Target, a LysR family transcriptional regulator from Streptomyces: MPERLEIESLVVLAGELHFGRTAERLHVARARVSQTIQGLERRVGAPLFERTSRSVRLTPLGRRLHAEVEPGHRRVRAALERARAEARGVEGDLAVGYLGTAAGEFVMDVVRALAGRHSGIEVRIHET

Starting design, a 63-residue minibinder: SSREIIDEFFEVIIEEVLSRDPREVVVSLTWFSDGRAIIVVRYVDKNGNPKIDIFFVYYTPRQ

This is the structural model for those sequences.
């Protein structure tokens, strides 16, 4: 059974693609993230991430594993955040201006995902 | 806090980009002193097309 830090490290590193930022988000040392990912890779039996001199990338296996793990992790986080919001009454407005080459579908997918985590937050979108 | 919500929005953006099978992903989050933030996402999609998306975000807690 993978440890909680292994799952969180996988998900956060896949999102950040940067060991230093991942370590900051998890409040652990950079070396701890590296060791945790290496441990997970040993348990899986293959690399999940590759490093080049310039970047961190998911392997094909790492991408598939992340795609299966991330939705479950997101559901757990969303449940905890809903409970926290209910306990504290977290509410607010998120203003989003958008400029880019992706279709509005991408923007709406992002907004829906955030709204699913925080029912008290109203998201307002402006295409600039 | 505003920082926590915008950090979470940034995480969601990254997750959504990764779901599109991208290559050469570069992302950044830049804070302004007034609580506004800019998120820049660059990647190459699965068809080899370069993409750049810029989000200008600001969160106002409701009393």
């Amino acid at each position: 059974m993978p440890e909680r830090l292994e799952i969180e490290s996988l998900v956060v590193l896949a999102g950040e693609l940067h060991f230093g930022r991942t370590a900051e988000r998890l409040h652990v040392a950079r070396a701890r993230v590296s060791q945790t990912i290496q441990g997970l890779e040993r348990r899986v039996g293959a690399p999940l991430f590759e490093r080049t001199s310039r970047s961190v990338r998911l392997t094909p296996l790492g991408r598939r594993l992340h795609a299966e793990v991330e939705p479950g992790h997101r559901r757990v986080r969303a449940a905890l955040e809903r409970a926290r919001a209910e306990a504290r009454g977290v509410e607010g407005d998120l203003a989003v201006g958008y400029l880019g080459t992706a279709a509005g579908e991408f923007v709406m997918d992002v907004v829906r995902a955030l709204a699913g985590r925080h029912s008290g937050i109203e998201v307002r979108i402006h295409e600039t | 806090s505003s920082r926590e919500i915008i950090d979470e929005f940034f995480e969601v953006i990254i997750e959504e980009v990764l779901s599109r099978d991208p290559r050469e992903v570069v992302v950044s989050l830049t804070w302004f002193s007034d609580g506004r933030a800019i998120i820049v996402v660059r990647y190459v999609d699965k068809n080899g097309n370069p993409k750049i998306d810029i989000f200008f975000v600001y969160y106002t807690p409701r009393q």

The site comprised a target β-strand running from G92 to L99 and the helix after it, which presented F106, V110, L114 and R117. The binder's third strand paired with the target strand through backbone hydrogen bonds, while its first helix lay against the target helix. All structures here were predicted, and every binding outcome was scored from those models rather than measured. Each mutant was made from the best design so far and compared with it, and replacements always refer to the binder.

V25->I, in the first strand, left computed binding about the same. Valine had touched target L17, away from the main site, whereas isoleucine found no steady partner, suggesting that this contact mattered little. The starting design was retained.

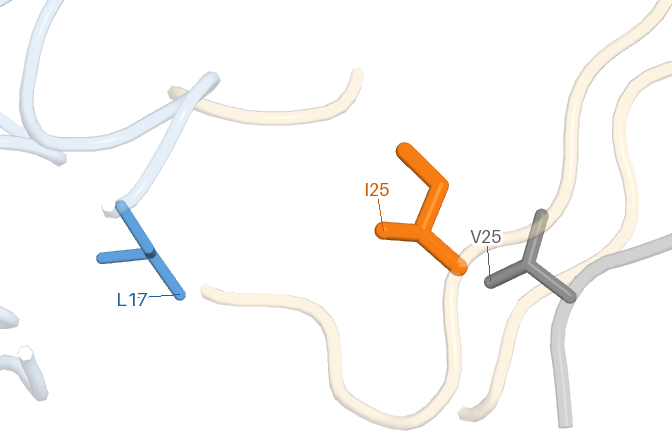
V25->I beside target L17, with the old side chain in gray, the new one in orange and the target in blue. Each close-up shows one of several predicted models, with close polar atoms joined by dashes; a bond that most other predictions lack is treated as absent in the text.

The mutant E8->K + E15->D + F55->D was far inferior by the score and was discarded. In the binder's helix, E8 and E15 had formed salt bridges with target R117, while F55, in the third strand, had rested against target Y98 and F106. The mutant could not be placed reliably on the target. A lysine facing arginine, a shortened acid and a charge among aromatic rings were all plausible liabilities, but their effects could not be separated.

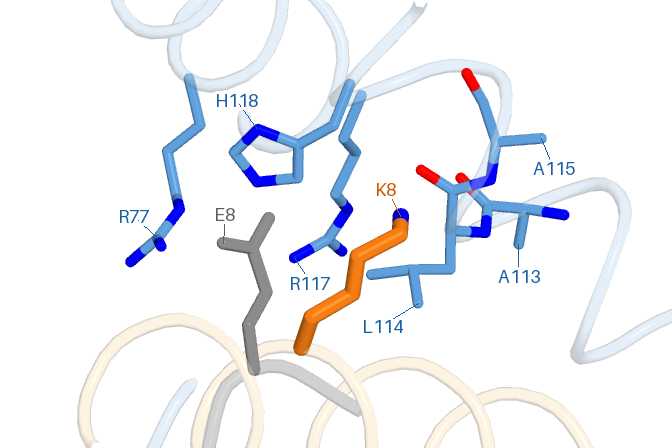
E8->K, with the mutant overlaid on the earlier pose, near target R77, L114, R117 and H118.

Y58->S, in the third strand, had a neutral predicted effect and was not kept. Serine preserved the hydrogen bond to target A95, which joined the backbones and needed no aromatic ring. Nearby, binder V57 shifted from target V96 to L94.

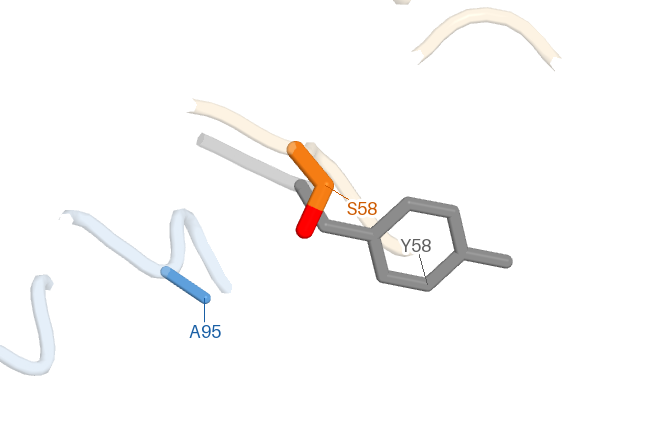
Y58->S opposite target A95.

Computed binding was essentially unchanged by I54->T, in the same strand, so isoleucine stayed. Threonine, also β-branched, maintained backbone pairing with target L99. Binder I52 lost its hydrogen bonding to target T101 at no evident cost.

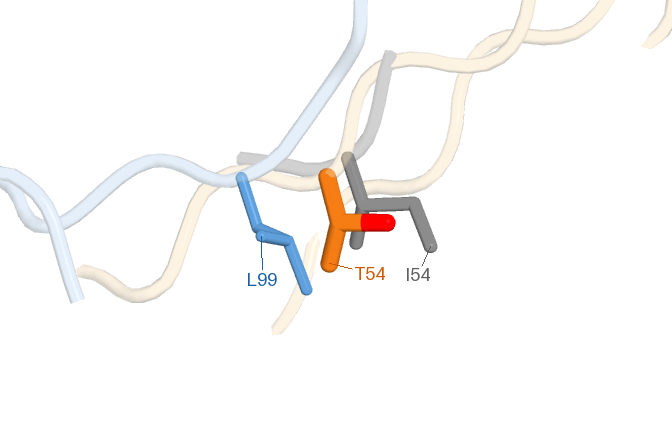
I54->T opposite target L99.

D53->L was predicted to stabilize the complex and was carried forward. This third-strand aspartate had touched target Y98 and F106 and hydrogen-bonded to Y98 and the backbone of T101 and A102. Leucine gave up those bonds and nestled against target A103 and F106. Binder I13 also reached target F106, and binder F55 reached target V107, although backbone bonding at binder I52 was lost. A medium-sized nonpolar side chain probably suited this hydrophobic corner better than a carboxylate, which is costly to remove from water.

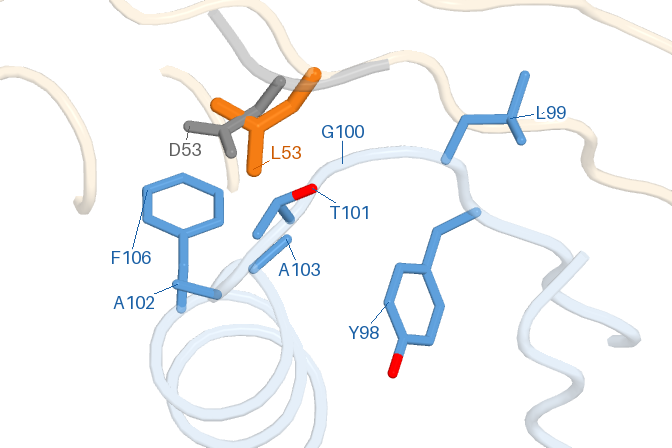
D53->L among target residues Y98 to A103 and F106.

With E16->L + L53->A, computed binding went down, and the pair was dropped. Binder L16, in the helix, kept the glutamate's contacts with target F106, D109 and V110 while removing a negative charge near D109. Binder A53, however, only grazed the corner that leucine had occupied, and binder I13 lost target F106. The shrinkage at position 53 seemed the likelier cause, although neither replacement was tested alone.

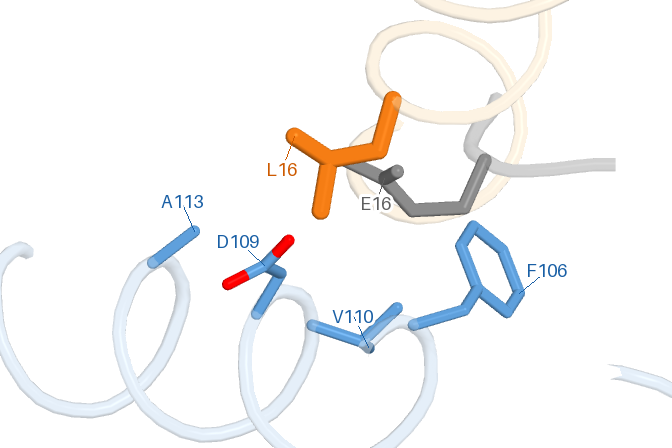
E16->L facing target F106, D109, V110 and A113.

E8->T was neither superior nor inferior by the score, and glutamate remained. Threonine still lay against target L114, R117 and H118, but without the salt bridge to R117 or the hydrogen bond to H118. Those bonds were either dispensable or offset by gains elsewhere, such as binder V12 meeting target A113.

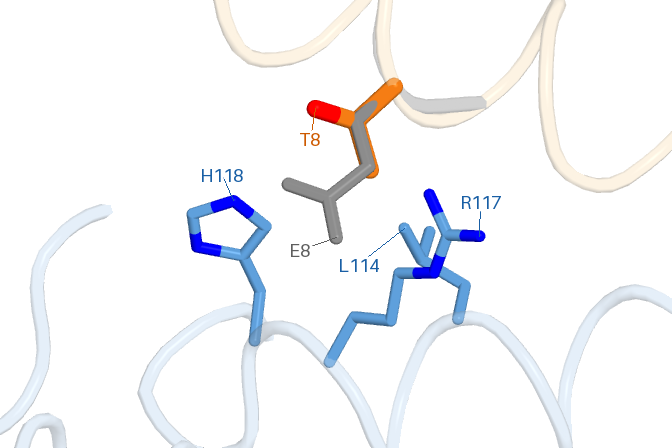
E8->T near target L114, R117 and H118, with the old binder overlaid on the new pose.

The predicted effect of F10->Y + V17->L, both in the helix, was positive, and this mutant became the best design so far. Binder F10 had only brushed target E16, and tyrosine had no lasting contact. Binder L17 touched target F106, as valine had. Elsewhere, binder L53 gained target Y98 and V107, and binder F55 gained target V96. The longer leucine may have helped the hydrophobic surfaces settle together, but an indirect contribution from tyrosine could not be excluded.

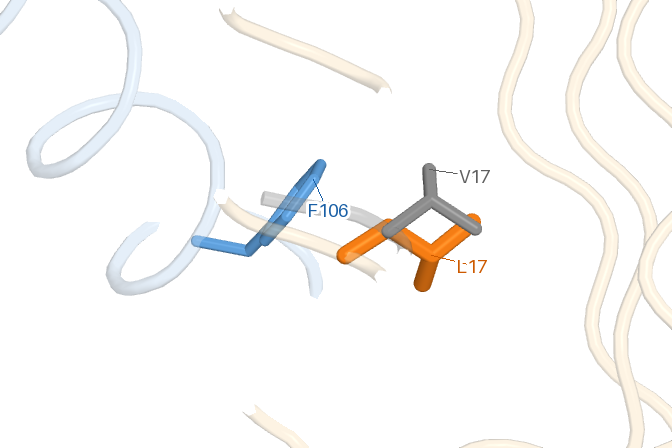
V17->L beside target F106.

L17->Y made no appreciable difference to computed binding and was not adopted. Tyrosine stayed against target F106, while binder F55 lost its contact with that ring and binder R20 came to rest against target D109. The larger side chain appeared to redistribute the packing without improving it.

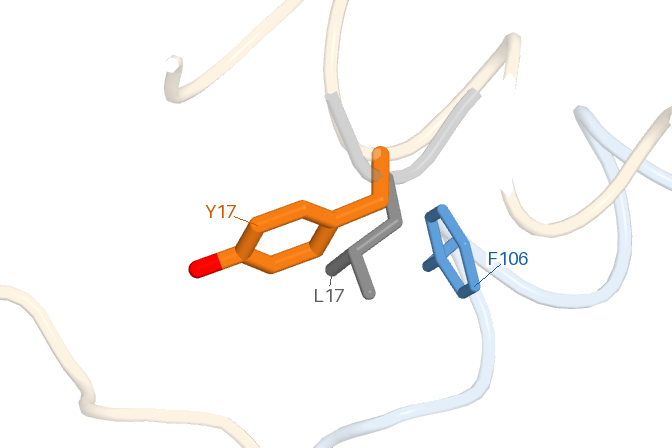
L17->Y beside target F106, with the old binder overlaid on the new pose.

At the next helix position, L18->Q was level by the score with the best design so far. Leucine had scarcely reached target A14, and glutamine made no consistent contact, so there was probably little to lose. Leucine was retained.

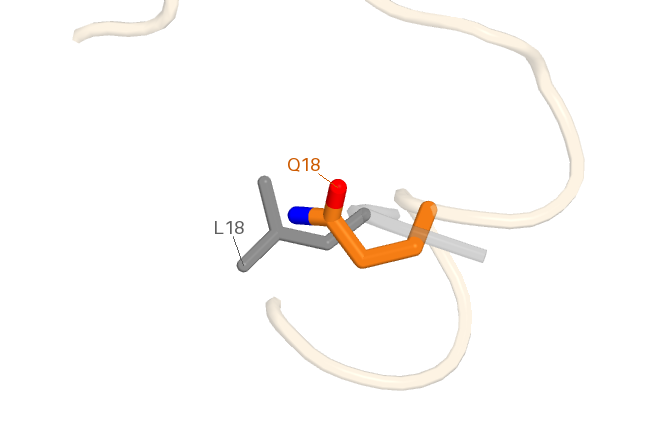
L18->Q, with the old binder overlaid on the new pose and no target residue near enough to draw.

E11->I, also in the helix, was predicted neither to stabilize nor to destabilize the complex and was set aside. Although the glutamate had formed salt bridges with target R25 and R77 in the starting model, by this stage it only skimmed R25. Isoleucine established no contact in its place.

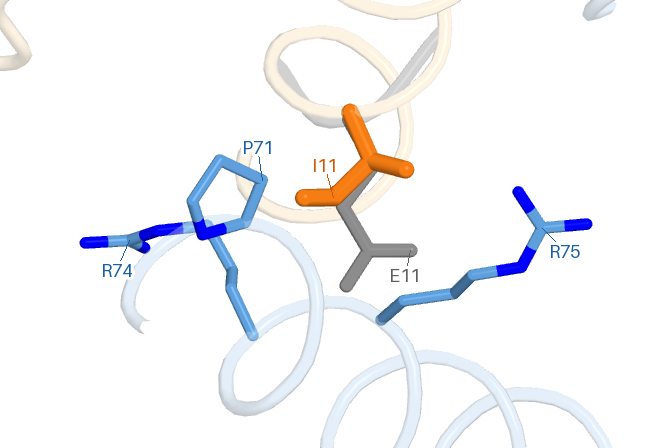
E11->I near target P71, R74 and R75, with the old binder overlaid on the new pose.

For Y10->R, computed binding held about steady, and tyrosine stayed. Unlike tyrosine, arginine engaged the target, forming a salt bridge with its E16 but also approaching its positively charged R25. Binder L53 lost target V107, and binder F55 lost target F106. Repulsion and lost packing may have cancelled the benefit of the new ion pair.

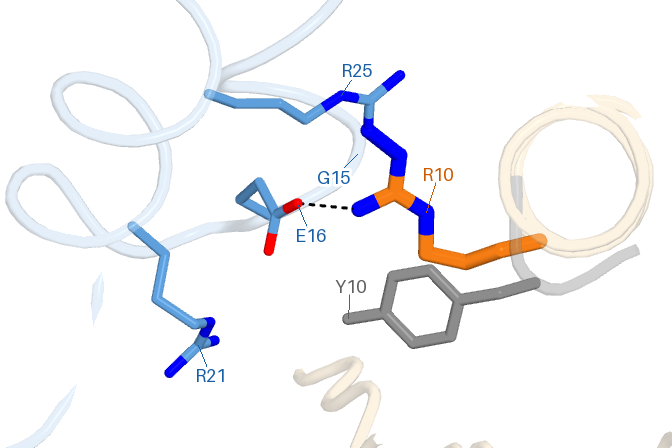
Y10->R near target G15, E16, R21 and R25.

The combination N47->D + K51->F + Y58->S had little predicted effect and was not carried forward. Binder positions 47, in a loop, and 51, in the third strand, had no regular contact with the target before or after. Binder S58 again preserved the backbone bond to target A95.

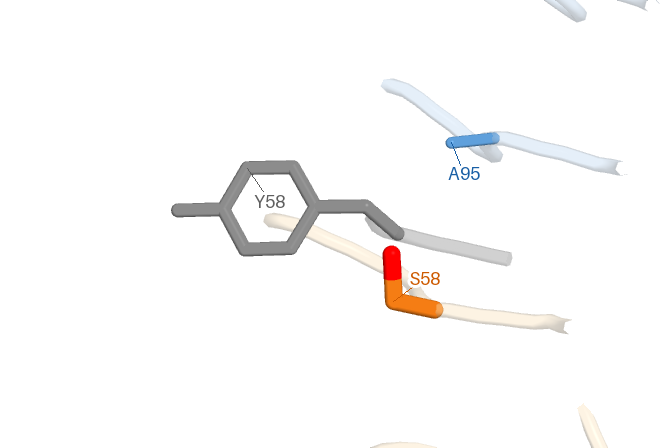
Y58->S in the triple mutant, opposite target A95.

E16->S + L17->Y + L53->W was predicted to destabilize the complex greatly and was rejected. Binder S16 kept target F106 but lost D109 and V110, while binder Y17 still touched F106. Tryptophan retained target A103 and F106, traded Y98 and V107 for G100 and A102, and hydrogen-bonded to the T101 backbone. Further along, binder F55 and V57 lost target V96, and binder F9 lost target L94. Since L17->Y alone had been neutral, a bulky tryptophan disturbing the strand, a serine too short to cover target V110, or the combination was the likelier explanation.

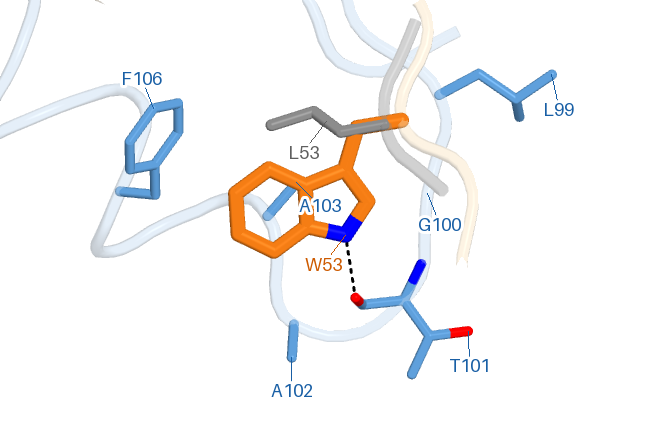
L53->W among target residues L99 to A103 and F106, with the old binder overlaid on the new pose.

E11->D scored about the same as the best design so far, which was retained. The shorter acid lost only a marginal contact with target R25, again suggesting that this helix position contributed little.

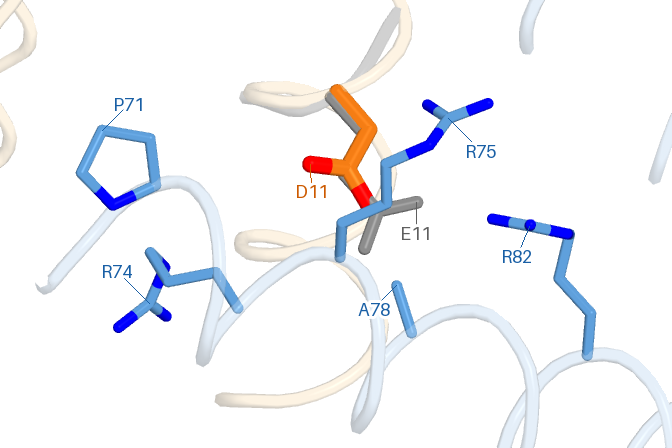
E11->D near target P71, R74, R75, A78 and R82, with the old binder overlaid on the new pose.

With V12->I + Y43->T + Y58->S, computed binding went up, and all three replacements were kept. In the binder's helix, V12 had touched target V110 and R117, and isoleucine extended that footprint to A113 and L114. Binder F9 meanwhile lost target L114, and binder L53 lost target V107. Position 43, in the binder's second strand, had no steady target contact in either form, and S58 kept its backbone bond. Fuller packing by isoleucine's extra carbon was the most direct explanation, given that Y58->S had been neutral earlier, but T43 could have acted through the binder's own fold.

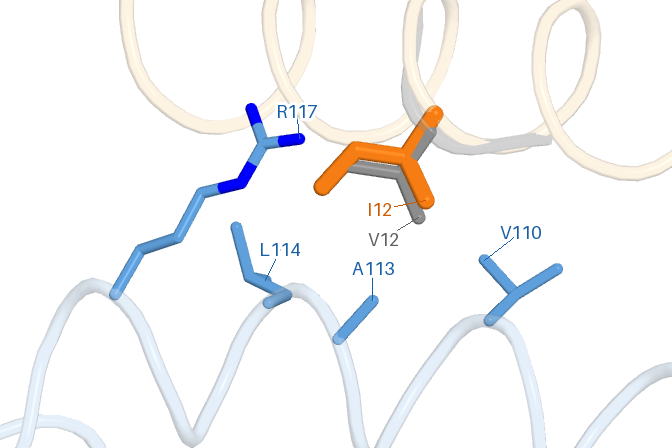
V12->I facing target V110, A113, L114 and R117.

F9->W, in the helix, had a negative predicted effect, so phenylalanine was retained. Tryptophan kept the contacts with target L94, V96 and V110 and added V111. However, binder E8 no longer lay against target H118, and binder V57 moved from target V96 to L94. The larger ring may have crowded the space between the target's strand and helix, displacing its neighbors.

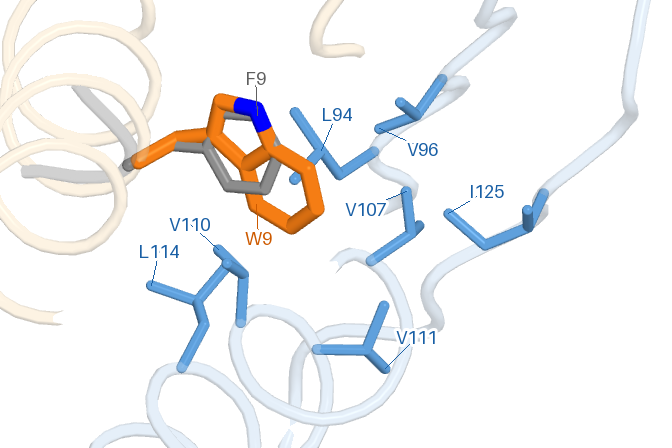
F9->W among target residues including L94, V96, V110, V111 and L114.

After F56->D, in the third strand, computed binding was much as before, and the replacement was not kept. Aspartate lost the ring's contact with target G97 but preserved the backbone hydrogen bond to it, which was presumably the more important interaction.

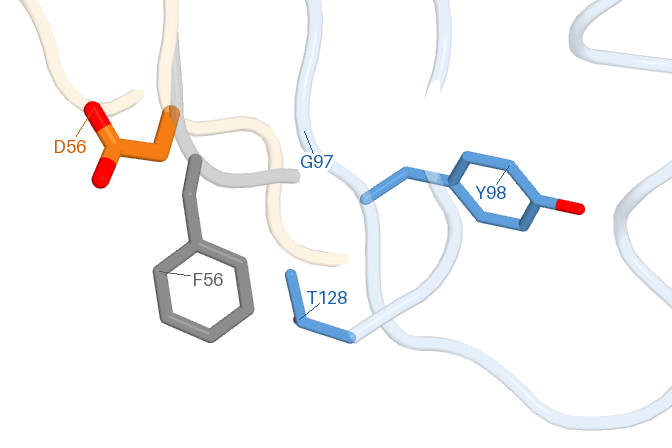
F56->D near target G97, Y98 and T128.

The best design overall carried F10->Y + V12->I + V17->L + Y43->T + D53->L + Y58->S. It was far superior to the starting design by the score, and its interface was predicted with confidence.

Final design: SSREIIDEFYEIIIEELLSRDPREVVVSLTWFSDGRAIIVVRTVDKNGNPKILIFFVSYTPRQ

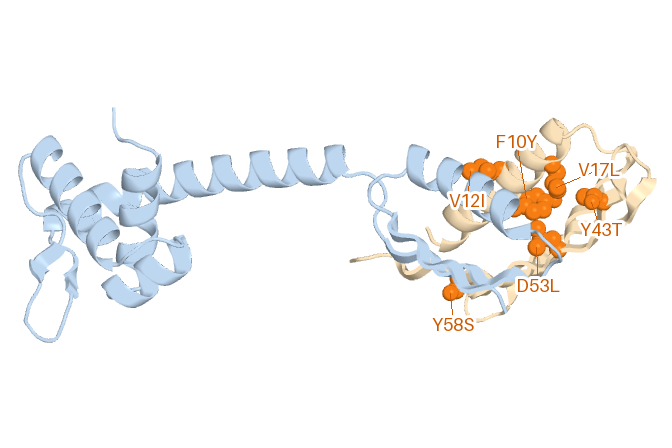
The whole final complex, with the target in pale blue, the binder in pale orange and side chains that differ from the start as orange spheres.

The predictions favored a binder that paired with the target's strand and covered the adjoining hydrophobic surface. Binder positions 54, 56, 58 and 60 bonded through the backbone to target L99, G97, A95 and D93, and the first three tolerated polar side chains. Between them, binder L53, F55, V57 and Y59 supplied the packing. The clearest single preference was for leucine over aspartate at position 53, beside target A103 and F106.

On the binder's helix, the models favored phenylalanine over tryptophan at position 9, against target L94, V96 and V110. The best design placed aliphatic I12, I13 and L17 along the target helix from F106 to R117, although I12 and L17 arrived only in combinations. Around this core, binder E8 and E15 paired with target R117, binder R20 with target D109, and binder R62 with target D93 and E122, though the E8 salt bridge could be given up.

The predictions argued against tryptophan at binder position 9 and, less certainly because other replacements accompanied them, against alanine or tryptophan at 53, aspartate at 55 or 15, lysine at 8 and serine at 16. Single replacements at peripheral positions 10, 11, 18 and 25 offered no computed gain. Above all, the models favored continuous backbone pairing and nonpolar side chains sized to fit around target F106 and V110.